Side-chain swaps in a minibinder against MXAN_6459

The target is the radical SAM core domain of MXAN_6459, a probable RNA methyltransferase from Myxococcus xanthus.

Target sequence: FDEKYVICVSSQVGCALACDFCMTGKLGFKRNLQTWEILDQVLQVREEADRPVRGVVFMGMGEPLLNYKETLRAADILRHPAGFSIAGEAITFSTAGHVPAIRRYVREGHPYRLAFSVTSAIAEKRAKVLPIEKTHPLPELIAAIREYSEVRRERAMIAYVAISGFNMGREDAEALKVAFEGIRIKVDLIDVTDPTGKYLPPTPEELSAFRDHLQILKSPVARRYSGGK

The starting design, a helical minibinder of 76 residues: MSPRLRDLRRGFALVLDASAQRLEEMLRAGQLLTFEDLDRLVGFIGEYAERFQADPRRVRRLLRAIERMRDELRRQ

Backbone model:
């Protein structure tokens, strides 16, 4: 089986939200990609692919909901039956949690999935690696996730960047349980990719222990391979 | 024409149409890209148009929108 691709695309040059472990050099925000630049990434892969393109994830460089119009126009073209014909549920925007943009997205009723970058449910830890915590604290993001999940009538996809010795303990799993009480979630564990070496991915033993801790969520937990590793 | 090329041509046509529409909308709203942005878009057209056997009418529409925006940039 496994005869299909999921393509990871960028939405910005640089990242407006500047997560601490993402992208060597931490270049900050340079510019938004235009719709054609986003779609060029798909054209290049589709020209070379030996398999059908199954889906697209906006998880590369940039915050897709801060390049709102260009990102949505690109997704609409990806979904178009006369174009790329990718199902709406196979297009995912990964967001670090710009709450006003998420709420706009939900209000407008777009068919694409959101994945929410939480990385830690402990405010001090989250603030250290995700600067957006200072402007949109996790409780505000959780409220937006609840709204999204209720409107979509589906399990919210939580992206958790696994960092050795940082967010892999029992207390981290307990904080997730408290934060997401009453919300149906799925947790995708993603190994950190940090070329500077400041943040290291978990060992197999550390990951196994954390997956055991996460059983208290009584929710699906999967490990997702990042394209950078 | 192979099925793969036919599919690429169709996707590219939508990209050309969307790009032209976007530039036309920006011009009406008084919003301009930079010369560098427009140069990159011209390069994109040149890379794919012949290879994907693009419809000349779609290519011309987009090139006209690019030139209108360049003219507007020169007036600033």
């Amino acid at each position: 089986f496994d005869e299909k691709y999921v393509i990871c695309v960028s939405s910005q040059v640089g990242c407006a939200l500047a997560c601490d472990f993402c992208m060597t050099g931490k270049l900050g925000f340079k510019r938004n990609l235009q719709t054609w630049e986003i779609l060029d990434q798909v054209l290049q892969v589709r020209e070379e692919a030996d398999r059908p393109v199954r889906g697209v994830v906006f998880m590369g460089m940039g915050e897709p909901l801060l390049n709102y119009k260009e990102t949505l126009r690109a997704a609409d073209i990806l979904r178009h039956p006369a174009g790329f014909s990718i199902a709406g549920e196979a297009i995912t925007f990964s967001t670090a949690g710009h709450v006003p943009a998420i709420r706009r997205y939900v209000r407008e009723g777009h068919p694409y999935r959101l994945a929410f970058s939480v990385t830690s449910a402990i405010a001090e830890k989250r603030a250290k690696v995700l600067p957006i915590e200072k402007t949109h604290p996790l409780p505000e993001l959780i409220a937006a996730i609840r709204e999204y999940s209720e409107v979509r009538r589906e399990r919210a996809m939580i992206a958790y960047v696994a960092i050795s010795g940082f967010n892999m303990g029992r207390e981290d799993a307990e904080a997730l349980k408290v934060a997401f009480e009453g919300i149906r979630i799925k947790v995708d564990l993603i190994d950190v990719t940090d070329p500077t070496g400041k943040y290291l991915p978990p060992t197999p033993e550390e990951l196994s222990a954390f997956r055991d801790h996460l059983q208290i969520l009584k929710s699906p937990v999967a490990r997702r391979y990042s394209g950078g590793k | 024409m192979s099925p793969r090329l036919r599919d690429l041509r169709r996707g590219f046509a939508l990209v050309l149409d969307a790009s032209a529409q976007r530039l036309e909308e920006m011009l009406r709203a008084g919003q301009l890209l930079t010369f560098e942005d427009l140069d990159r878009l011209v390069g994109f057209i040149g890379e794919y148009a012949e290879r994907f056997q693009a419809d000349p009418r779609r290519v011309r529409r987009l090139l006209r929108a690019i030139e209108r925006m360049r003219d507007e940039l020169r007036r600033q």

The site on the target centres on a helix bearing Trp36, Glu37, Leu39, Asp40, Leu43, Arg46 and Glu47. Another helix contributes Glu70, Arg73 and Ile77, while loops add Arg31, Gln34, Ala49 and the stretch from Pro81 to Phe84.

Every structure here, and every verdict on whether a swap strengthens, weakens or maintains binding, is computed rather than measured. Each variant is built on the best design so far, the incumbent, and compared with it.

1. What does R4K/S19D do in the binder's first helix? Prediction: the variant underperforms the starting design in silico. Binder Arg4 hydrogen-bonds to the backbone of target Arg46, Glu47 and Ala49, while Ser19 only grazes target Trp36. Lysine offers fewer hydrogen-bonding groups than arginine, and aspartate brings a charge near an aromatic ring. Either could be costly, but the variant has no reliably modelled position on the target, and the effects cannot be separated.

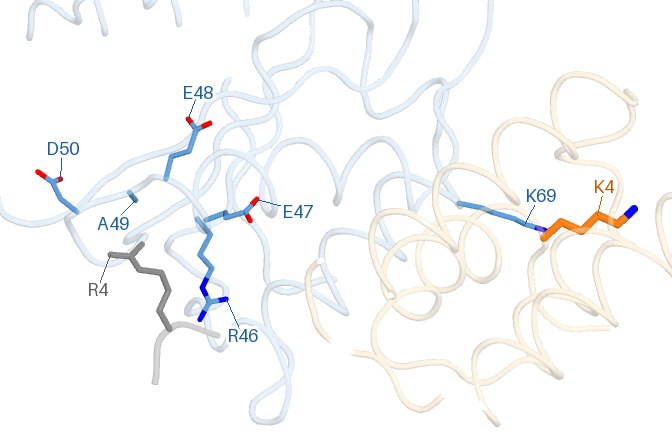
R4K, overlaid on the earlier design's pose, with the old side chain gray, the new one orange, and target residues including Arg46, Glu47 and Ala49 blue. These views use one predicted model apiece and draw its polar contacts as dashes; the text counts only contacts that most of the models share.

2. Does moving a side-chain branch matter, as L41I does in the second helix? Prediction: the swap is expected to diminish binding. Binder Leu41 rests against target Trp36, and with isoleucine the complex becomes uncertain. Both residues are hydrophobic, so shape is a likelier cause: isoleucine branches closer to the backbone, which may suit both the helix and the tryptophan less well.

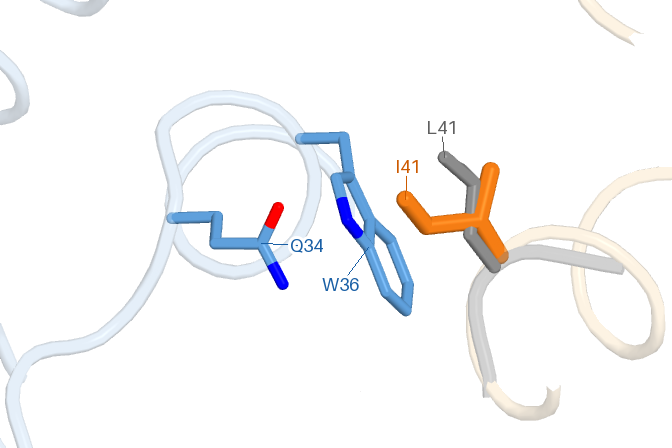
L41I, overlaid on the earlier design's pose, beside target Gln34 and Trp36.

3. How does L8K, a new charge in the first helix, fare? Prediction: it scores below the incumbent. Binder Leu8 lies against target Arg46 and Glu47, whose side chains have nonpolar stems beneath their charged tips. Lysine could in principle pair with the glutamate, but no dependable arrangement emerges. It may lose the leucine's snug fit while being repelled by the arginine.

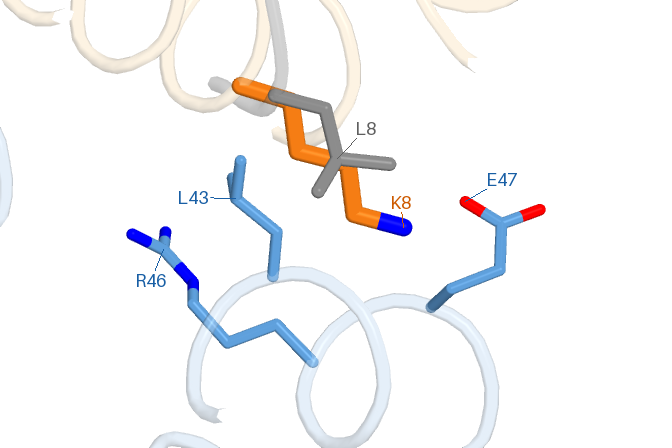
L8K with target Leu43, Arg46 and Glu47.

4. What about removing a charge from the second helix with R51L? Prediction: this variant comes out behind. Binder Arg51 forms a salt bridge with target Glu47, which leucine cannot make. The variant's placement is unclear, but losing that pairing is a plausible cause.

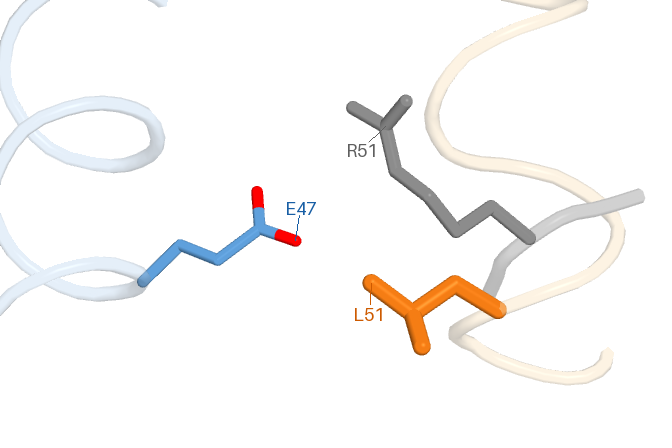
R51L with target Glu47.

5. What follows from R58K in the third helix? Prediction: the variant outperforms the incumbent in silico by a wide margin, and R58K is carried forward. Neither arginine nor lysine makes lasting contact with the target here. Elsewhere, binder Val15 gains contact with target Phe84 and binder Ala18 with target Ile77, while binder Leu14 loses its contact with target Gly83. The first helix may settle differently, but the contacts do not explain so large a gain.

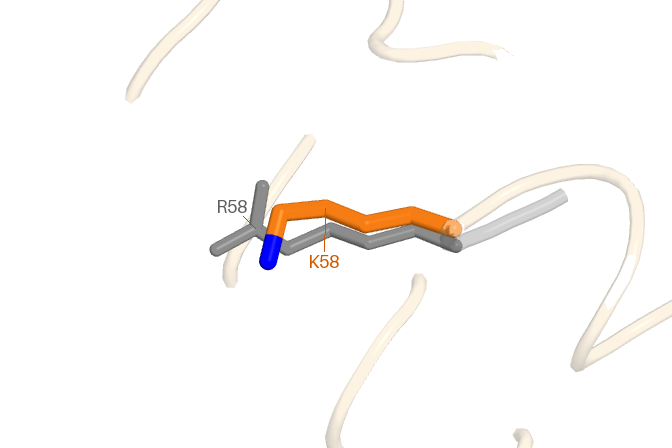
R58K, with no target residue close enough to be drawn.

6. How does an aromatic ring do in R51Y? Prediction: the variant scores far below the new incumbent. Tyrosine can donate a hydrogen bond, but lacks the charge behind binder Arg51's salt bridge to target Glu47, and no trustworthy complex results. Together with R51L, this suggests that the position needs a positive charge more than bulk.

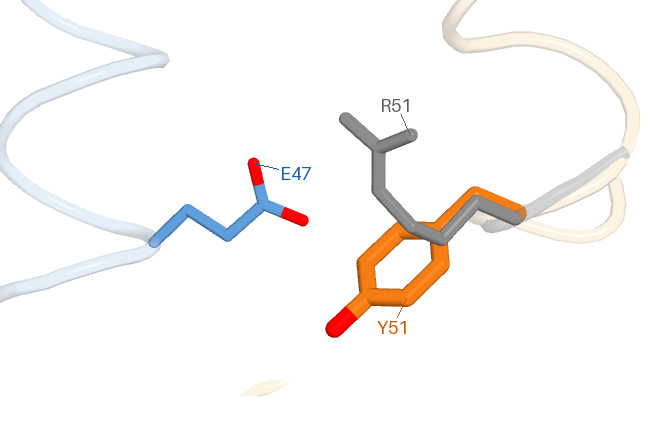
R51Y, overlaid on the earlier design's pose, near target Glu47.

7. What happens when E47R reverses a charge in the second helix? Prediction: the swap is expected to boost binding, and it joins R58K in the incumbent. The binder's own Glu47 has no consistent partner, whereas the new Arg47 forms a salt bridge with target Asp40. Trading a negative charge for a positive one beside this acidic helix probably accounts for the gain, which comes even though binder Val15 loses contact with target Phe84.

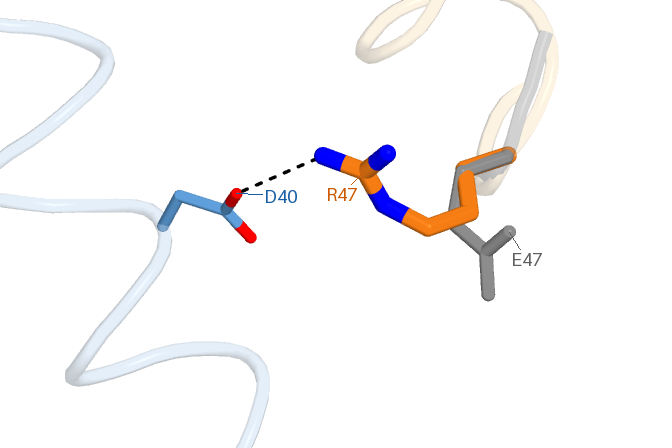
E47R with target Asp40.

8. And R47Y, at the same binder position? Prediction: it comes out far behind. The salt bridge to target Asp40 disappears, and the tyrosine only brushes target Glu47. Binder Leu8 also loses its packing against target Glu47, as does binder Leu33 against target Gln34. The ring seems to offer little in return for the charge and may disturb how the binder sits.

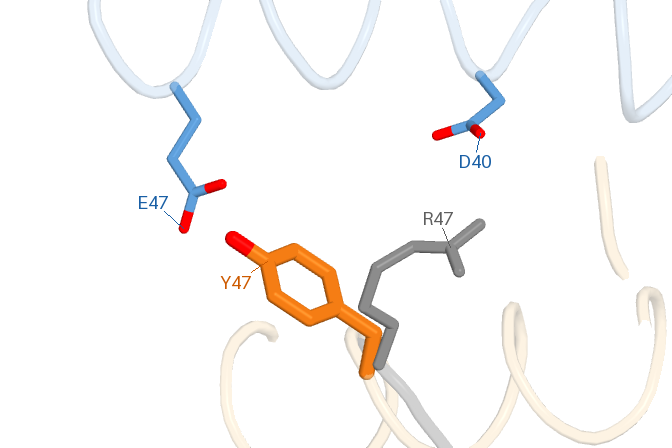
R47Y with target Asp40 and Glu47.

9. What is the effect of L33K/R40V? Prediction: the pair heavily underperforms the incumbent in silico. Binder Leu33, in a loop, leans on target Gln34. Binder Arg40 lies against target Trp36 and pairs with target Glu37, though it also sits near the like-charged target Arg31. Valine would remove that repulsion but give up the salt bridge and much of the reach. The variant cannot be placed with confidence, and either swap could be responsible.

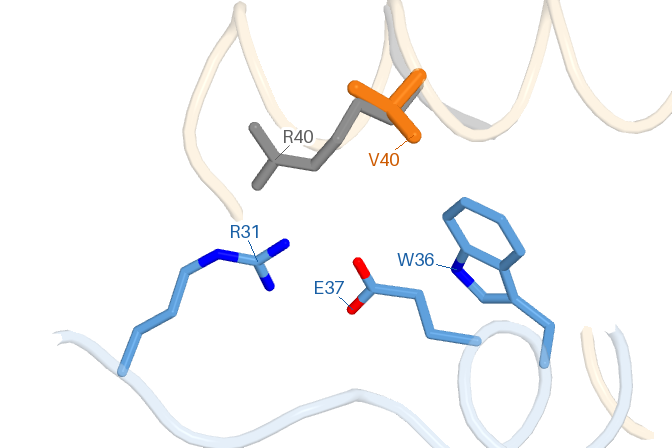
R40V, overlaid on the earlier design's pose, with target Arg31, Trp36 and Glu37.

10. How does R47W/F52N, adding one aromatic side chain and removing another, compare? Prediction: it scores far below the incumbent. Tryptophan cannot reproduce binder Arg47's salt bridge to target Asp40, and the small, polar asparagine lacks the broad face that binder Phe52 presents to target Glu47. Both losses may matter, though there is no reliable model of the complex and neither swap is tested alone.

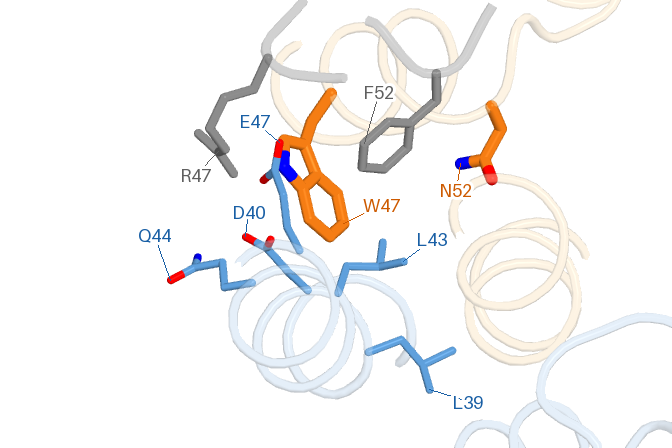
R47W/F52N, overlaid on the earlier design's pose, with target residues including Asp40, Leu43 and Glu47.

11. What do the chemically conservative swaps L8I/D37E do? Prediction: together they are expected to diminish binding. At binder position 8, isoleucine keeps leucine's contact with target Arg46 but loses target Glu47. Binder Asp37 skims target Arg31, Gln34 and Trp36, while its glutamate replacement skims only Trp36. Binder Leu33 also slips off target Gln34. The thinner packing fits the outcome, although it cannot be assigned to either swap.

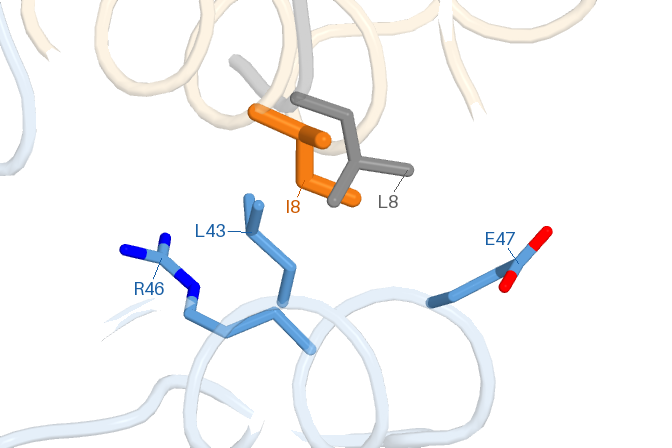
L8I with target Leu43, Arg46 and Glu47.

12. Where does R4K/L14A land? Prediction: it comes out ahead, and both swaps enter the incumbent. Binder Lys4 still lies against target Glu47 and hydrogen-bonds to its backbone, but reaches the backbone of target Ala49 in place of Arg46. Binder Leu14 is packed against target Ile77, His80 and Gly83, whereas alanine makes only glancing contact with that patch. Meanwhile, binder Arg10 gains a hydrogen bond to the backbone of target Gly83, binder Val15 regains target Phe84, and binder Asp7 loses a salt bridge to target Arg46. A smaller residue may let the helix settle against the target loop, but neither swap can take the credit alone. Since R4K also appears in variant 1, the accompanying changes seem to matter.

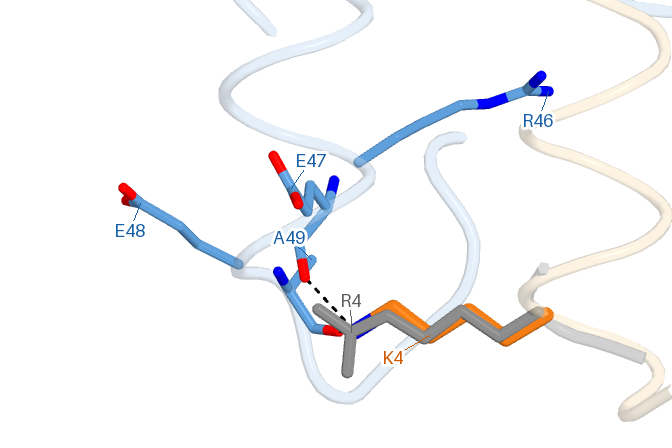
R4K with target Arg46, Glu47, Glu48 and Ala49.

13. What comes of D7E/F44M? Prediction: the variant scores about level with the incumbent, which stays in place. Binder Phe44 nestles against target Trp36, Asp40 and Leu43, and methionine keeps all but Leu43. Binder Glu7 rests against target Arg46, which the shorter aspartate hardly reaches. Binder Arg40 gains packing against target Arg31, while binder Asp37 comes near the like-charged target Glu37. Gains and losses may cancel, and methionine appears to be a workable substitute in this combination.

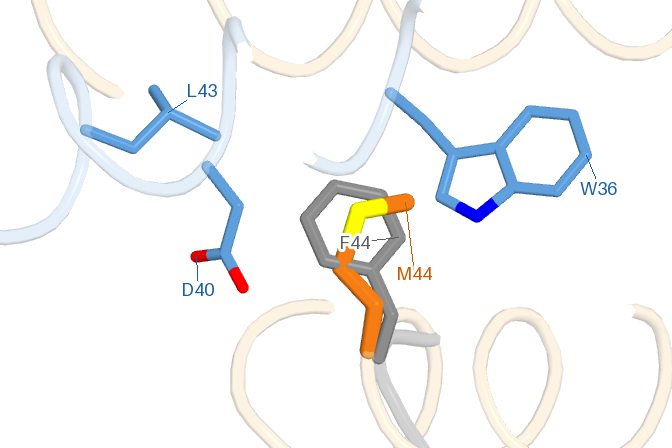
F44M with target Trp36, Asp40 and Leu43.

14. What if F44A trims that side chain to a methyl group? Prediction: the swap is expected to diminish binding sharply. Alanine is too short to span target Trp36, Asp40 and Leu43 as phenylalanine does, and the binder finds no convincing position. Set beside the methionine variant, this points to a need for hydrophobic bulk, though not necessarily a ring.

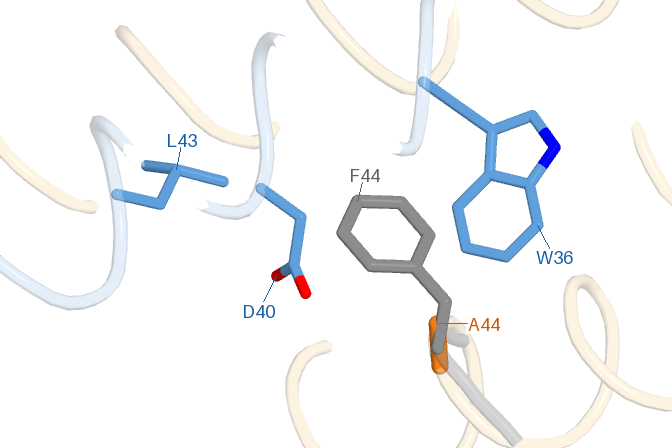
F44A with target Trp36, Asp40 and Leu43.

15. How does L33K do on its own? Prediction: it underperforms the incumbent in silico by a large margin. Binder Leu33 sits against target Gln34, and with lysine the modelled complex is no longer well defined. A flexible, charged side chain may be a poor replacement for that compact nonpolar contact. This swap could be enough to explain variant 9, leaving the effect of R40V unknown.

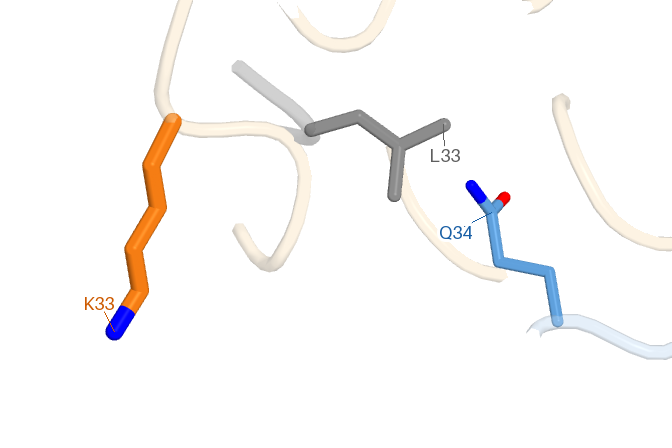
L33K, overlaid on the earlier design's pose, beside target Gln34.

The best design overall is variant 12, which carries R4K/L14A/E47R/R58K relative to the start. It scores far above the starting design, and its interface is predicted with confidence.

Final sequence: MSPKLRDLRRGFAAVLDASAQRLEEMLRAGQLLTFEDLDRLVGFIGRYAERFQADPRKVRRLLRAIERMRDELRRQ

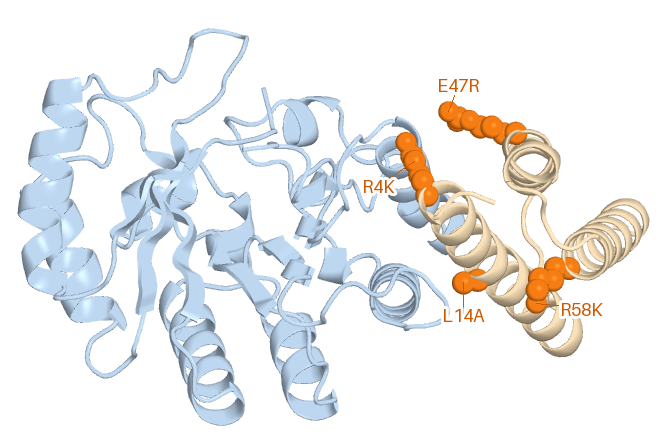
The whole final complex, with the target pale blue, the binder pale orange, and side chains that differ from the start as orange spheres.

What does this target want from a binder? The predictions favor positive side chains facing its acidic helix: arginine at binder position 51 for target Glu47, and at binder position 47 for target Asp40. The latter salt bridge appears when the arginine is introduced, though it is not among the final model's main contacts. Binder Arg40 and Arg22 pair with target Glu37 and Glu70 respectively, and binder Tyr48 hydrogen-bonds to target Asp40, but no variant isolates their contributions.

Among these charges, the predictions favor well-fitted hydrophobic residues. That means a large one at binder position 44, and leucines at 41 against target Trp36, at 33 against target Gln34, and at 8 against target Arg46 and Glu47. Binder Val15, Ala18 and Phe52 add further packing, while Lys4 and Arg10 hydrogen-bond to the target's backbone. Binder Lys4 and Ala14 are supported only as a pair, and Lys58 is favored for reasons the contacts leave open.

The predictions argue against replacing binder Arg47 or Arg51 with uncharged residues, putting lysine at 8 or 33, or shrinking 44 to alanine. Even isoleucine for leucine at 41 scores lower, so side-chain shape appears to matter here along with chemistry.